User: What chemical problem does this site on lysine--tRNA ligase from Bacteroidota pose for a binder?

Advisor: It is mostly a surface of strands, where aromatic rings and a methionine lie among charged groups. A binder has to cover the greasy parts while leaving the polar ones with partners or with access to water. All structures and binding effects discussed here are computed, not measured.

User: The target sequence is: MSTVLSEQEQLRRQAMQSLLDMGIDPFPANEFVVNAHAADILENYDRDKLNYKNITIAGRIMSRRVMGSASFFEIQDSTGRIQAYIKRDDVCPDENKDLYNVVFKKLLDIGDIVGIKGYVFTTQTEAIAVHVEEFTVLSKSLRPLPVVKSAEGKNF

The starting design, an 85-residue minibinder, is: PKVEVEVDGNKLKITVGDKVFEKIYDSLEDLKGDLAFYIEAGPQPFRRYMEENEEMKKKFEPYINDEEIIKKILEKYREVLEKLQ

The predicted pose of the binder on its target:
Amino acid sequence: MSTVLSEQEQLRRQAMQSLLDMGIDPFPANEFVVNAHAADILENYDRDKLNYKNITIAGRIMSRRVMGSASFFEIQDSTGRIQAYIKRDDVCPDENKDLYNVVFKKLLDIGDIVGIKGYVFTTQTEAIAVHVEEFTVLSKSLRPLPVVKSAEGKNF
Amino acid sequence: PKVEVEVDGNKLKITVGDKVFEKIYDSLEDLKGDLAFYIEAGPQPFRRYMEENEEMKKKFEPYINDEEIIKKILEKYREVLEKLQ
Repeated sequence: MSTVLSEQEQLRRQAMQSLLDMGIDPFPANEFVVNAHAADILENYDRDKLNYKNITIAGRIMSRRVMGSASFFEIQDSTGRIQAYIKRDDVCPDENKDLYNVVFKKLLDIGDIVGIKGYVFTTQTEAIAVHVEEFTVLSKSLRPLPVVKSAEGKNF
Repeated sequence: PKVEVEVDGNKLKITVGDKVFEKIYDSLEDLKGDLAFYIEAGPQPFRRYMEENEEMKKKFEPYINDEEIIKKILEKYREVLEKLQ
């Protein structure tokens, strides 16, 4: 095991400690029960029927764009990737906004595993995405994800 | 009906016909983020927002399932956000 941590590994360990200090278990023992997977949603969503009104899915954060009290991110599960749209007041319906303002915006990193509940919709650009209504940290990644270029850059 | 969207400081005002909905955000940055969110997400999440916000639901009930009115609101969102840059 390395005795010297990279800057990113040090920052991720600090973020994990901040979660613990807030009383959030970054590795919860409870199993997170899913009822959907990215590929199935992408293949079977019907915008005319609006199926997938209450899904639970888990995945690794692959990208994130924070825009004040709203954000977009992408998760990857064992079947594929799907976009997720999160809004502070949807996931923090009471006065405590820390789950979004602190945990999501500041403490989570690319590679972390999250669980989300919400509904599936079609975006303005015709992408199929999940609108997040509940958000749970499932696993903190202590090492940054490797960067993978283009489809030709697949790691084989 | 006529659709208008106005911003004054950190207050958003949506007018559809003779009905008016107002919301005060914690900051202008949060207001701008909320506009950008629905502009990108589109009519379905906005319809859901109208259904789940009790005041908006009461005021805009005839329009909740009117996708063309919702699209007009989001067009006005885009116009307002561009002016706020």

In the first trial, what does E to Y at position 40 do?

Advisor: Predicted affinity is far lower. In the binder's first helix, E40 forms a salt bridge with target R65, rests against F72 and shares a backbone hydrogen bond with Q124. The tyrosine variant has no reliable pose, so its contacts are unknown, though added bulk and lost charge are both plausible causes.

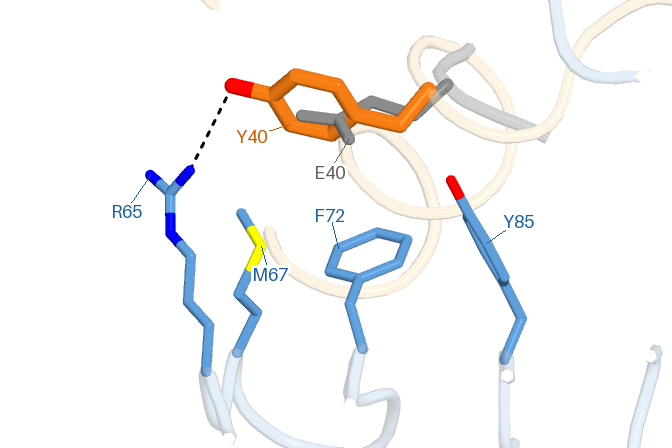
E to Y at position 40, with the old side chain gray, the new one orange, and target R65, M67, F72 and Y85 blue. Throughout, dashed lines are the polar contacts of just the one model drawn; only those that persist from model to model count as bonds in the text.

User: What about F to Y at position 37?

Advisor: This mutation is computed to be favorable, and the variant becomes the parent sequence. F37, also in the first helix, lies against target A70, F72, Y85, I86, K87 and H131. Tyrosine keeps that packing and adds a hydrogen bond to H131, suggesting that a hydroxyl suits the polar rim of this patch.

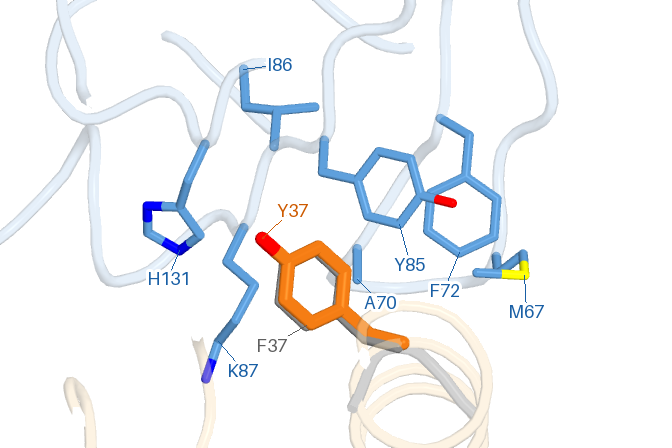
F to Y at position 37, amid target A70, F72, Y85, K87 and H131.

User: And D to K at position 30?

Advisor: It is computed to be strongly unfavorable. D30, in the first helix, hydrogen bonds with target S69 and pairs with R88. With lysine, the binder cannot be placed with confidence. A positive charge facing the arginine probably turns attraction into repulsion.

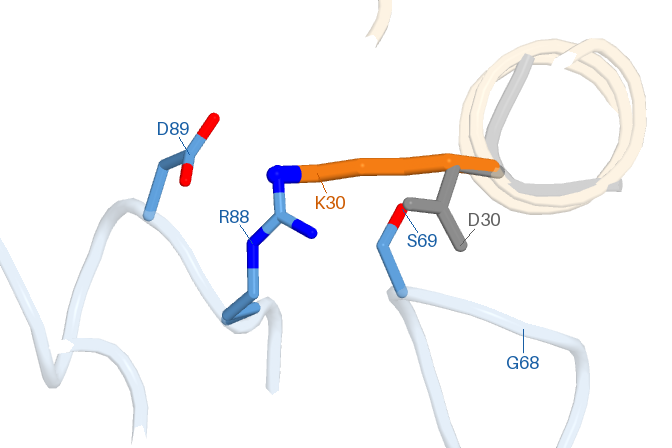
D to K at position 30, laid onto the parent's pose near target G68, S69, R88 and D89.

User: How does G to L at position 42 fare?

Advisor: Predicted affinity is much lower. G42 sits in the loop between the binder's first and second helices and only grazes target Q124. The leucine variant yields no dependable pose. So slight a contact explains little, but the turn may need glycine's flexibility or small size.

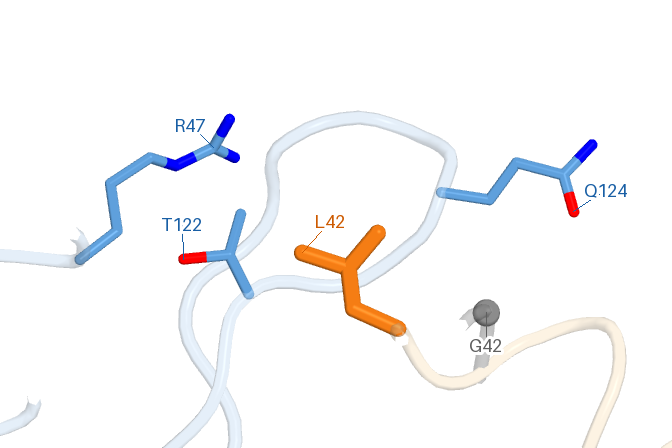
G to L at position 42, near target R47, T122 and Q124.

User: What follows from Y to Q at position 38?

Advisor: Predicted affinity is lower. Y38, in the first helix, both lies against target K87 and hydrogen bonds to it, whereas glutamine hardly reaches it. The binder also loses the salt bridge from K23 to target D89, the contact of E29 with G68, and the bond from D30 to the S69 backbone. The ring may help seat the whole helix.

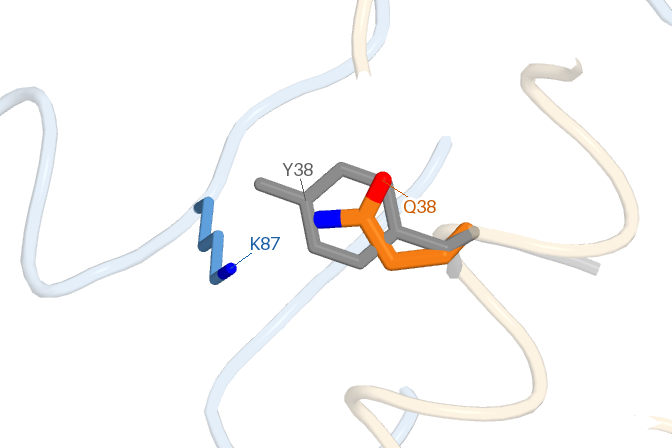
Y to Q at position 38, beside target K87.

User: What happens with D to E at position 30?

Advisor: The change is computed to be unfavorable. Glutamate keeps the salt bridge to target R88 and still touches S69, but loses the hydrogen bonds there. Binder E29 also leaves target G68, and Y37 leaves I86. The extra methylene seems to spoil a close fit against this target loop.

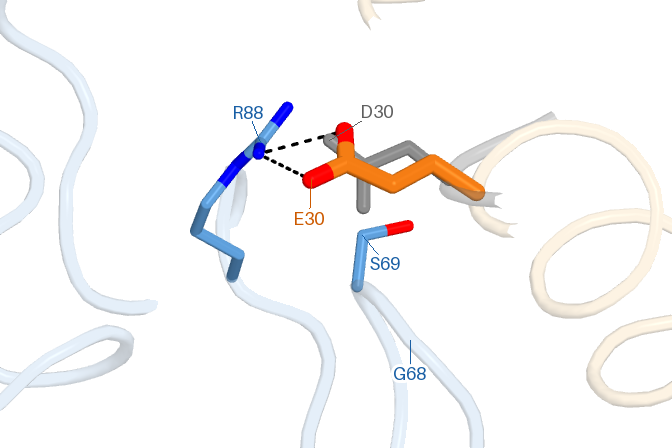
D to E at position 30, with target G68, S69 and R88.

User: And G to Q at position 33?

Advisor: Predicted affinity is far lower. G33, in the first helix, just brushes target M67 and A70, and the glutamine variant has no trustworthy pose. The helix probably passes too close to the target here to admit a long side chain.

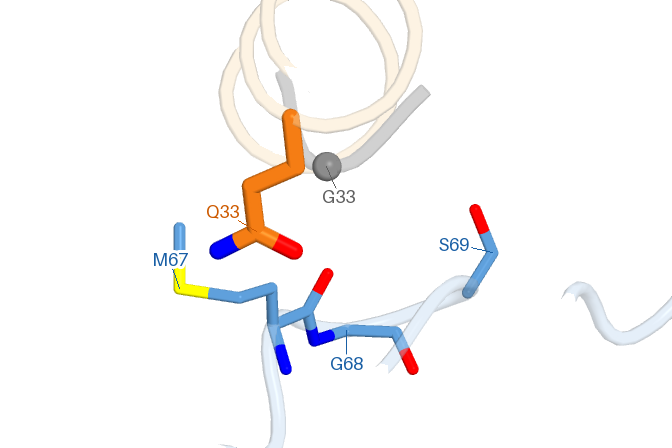
G to Q at position 33, near target M67, G68 and S69.

User: What does A to I at position 36 do?

Advisor: Predicted affinity is higher, and this mutation joins Y37 in the parent sequence. From the first helix, alanine touches only target M67, while isoleucine reaches F72 as well. Covering more hydrophobic surface likely accounts for the gain, which comes even though binder E52 now lies near the like-charged target D90.

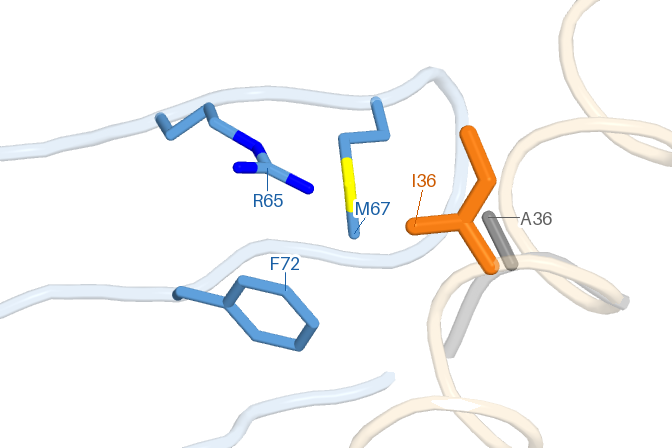
A to I at position 36, with target R65, M67 and F72.

User: How about D to S at position 34?

Advisor: This is computed to be highly unfavorable. D34, in the first helix, forms a salt bridge with target K87, which the short, neutral serine scarcely contacts. Binder Y38 loses its hydrogen bond to K87 too, so the aspartate may hold the lysine in place for the tyrosine.

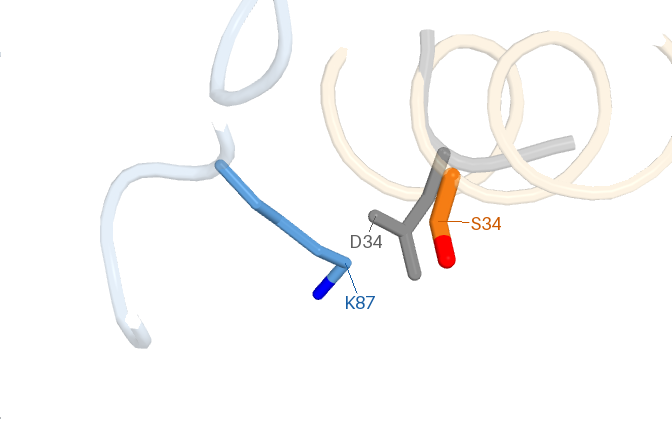
D to S at position 34, beside target K87.

User: What comes of P to E at position 45?

Advisor: Predicted affinity is much higher, and E45 is carried into the parent sequence. Proline, in the second helix, touches only target F121. Glutamate keeps that contact, lies against Y119 and hydrogen bonds to Y119 and H131, while binder R48 gains a hydrogen bond to Y119. In exchange, binder Y37 gives up its bond to H131 and Q44 leaves F121. The carboxylate apparently satisfies polar groups that proline cannot.

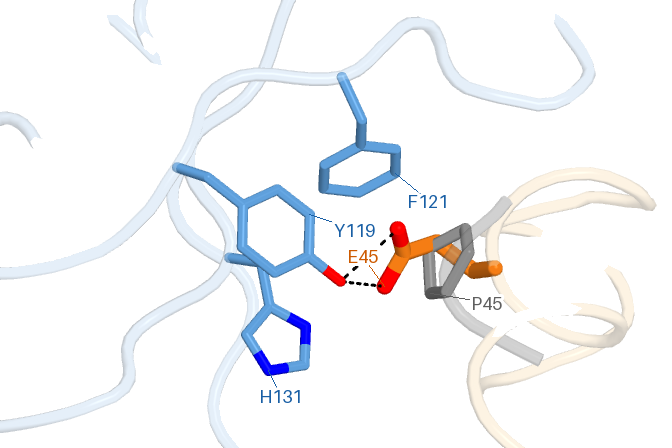
P to E at position 45, with target Y119, F121 and H131.

User: What does D to E at position 30 do in this parent sequence?

Advisor: Again, predicted affinity is lower. Glutamate retains the pairing with target R88 and touches G68 and S69, but the hydrogen bond to the S69 backbone disappears, as does the contact of binder E29 with G68. Charge alone does not seem to be enough here.

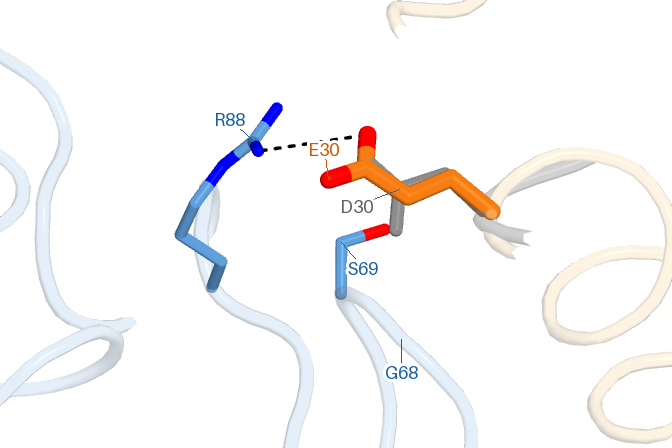
D to E at position 30, near target G68, S69 and R88.

User: And E to D at position 40?

Advisor: Predicted affinity is essentially unchanged, and the parent sequence keeps E40. Aspartate loses the salt bridge to target R65 but gains a hydrogen bond to Y85, while the F72 contact and the backbone bond with Q124 persist. One polar partner may compensate for the other, so losing R65 is unlikely to explain the tyrosine result by itself.

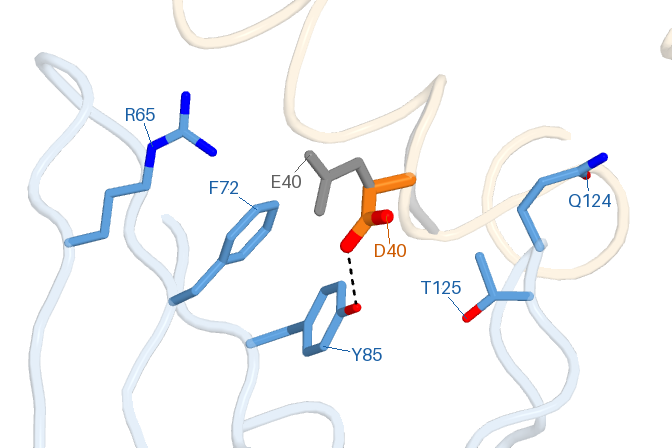
E to D at position 40, among target R65, F72, Y85 and Q124.

User: What about D to V at position 30?

Advisor: Valine is computed to be very unfavorable. It can form neither the salt bridge with target R88 nor aspartate's hydrogen bond to the S69 backbone, and it only skims G68 and S69. Binder E29 also loses target G68, and I36 loses F72. Taken together, the variants here suggest that both negative charge and short reach matter.

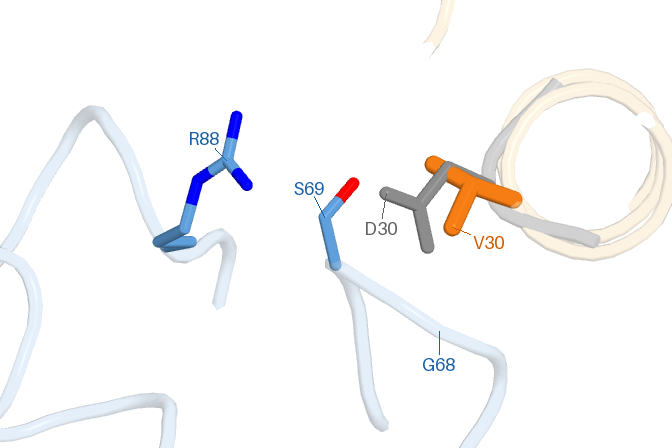
D to V at position 30, with target G68, S69 and R88.

User: How does Y to M at position 37 turn out?

Advisor: Predicted affinity is far lower. Methionine still meets target A70, Y85 and K87, but loses tyrosine's contact with F72. Binder I36 parts from F72 as well, and A41 from Y85. A flat ring, whether phenylalanine or tyrosine, seems to support the surrounding packing better than a flexible chain.

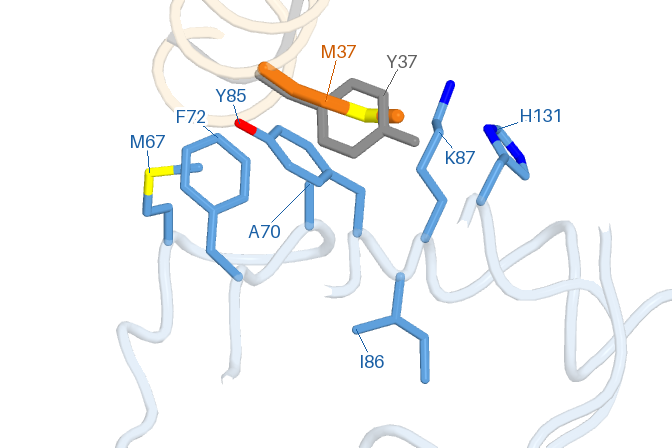
Y to M at position 37, amid target A70, F72, Y85, K87 and H131.

User: And D to Y at position 26?

Advisor: The mutation is computed to be unfavorable. D26, in the loop before the first helix, forms a salt bridge with target R88, while tyrosine makes no lasting contact with the target. The lost charge pair is the likely cost.

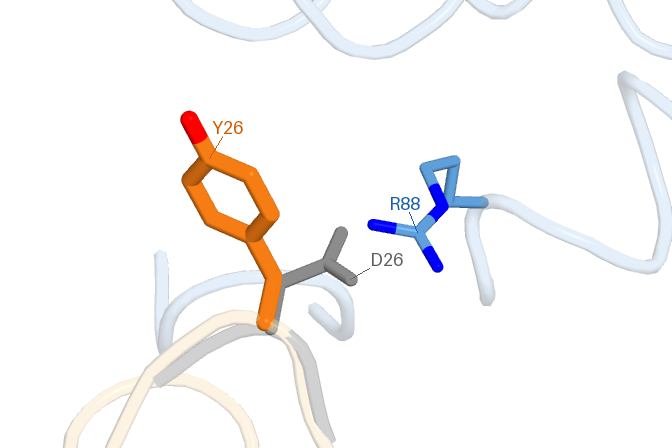
D to Y at position 26, near target R88.

User: Which design ranks highest overall?

Advisor: The one combining F to Y at position 37, A to I at position 36 and P to E at position 45. Its predicted affinity is far higher than the starting design's, and its interface is modelled with confidence.

Its sequence is: PKVEVEVDGNKLKITVGDKVFEKIYDSLEDLKGDLIYYIEAGPQEFRRYMEENEEMKKKFEPYINDEEIIKKILEKYREVLEKLQ

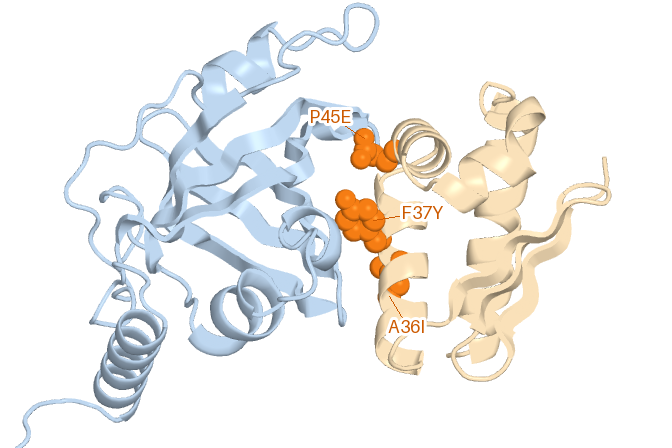
The final complex, with the target pale blue, the binder pale orange, and side chains that differ from the start as orange spheres.

User: So what does this target want from a binder?

Advisor: The predictions favor a hydrophobic center on the first helix, with an aromatic ring at position 37, preferably tyrosine, against target F72 and Y85, and isoleucine at 36 over M67 and F72. Around it they favor acidic side chains: aspartates at 26 and 30 for target R88, aspartate at 34 working with binder Y38 to hold target K87, and either glutamate or aspartate at 40. On the second helix, they favor glutamate at 45 for target Y119 and H131.

They argue against large side chains in place of the glycines at 33 and 42, a bulky ring at 40, and a longer, positive or hydrophobic residue at 30. They also disfavor giving up the rings at 37 and 38 or the charges at 26 and 34.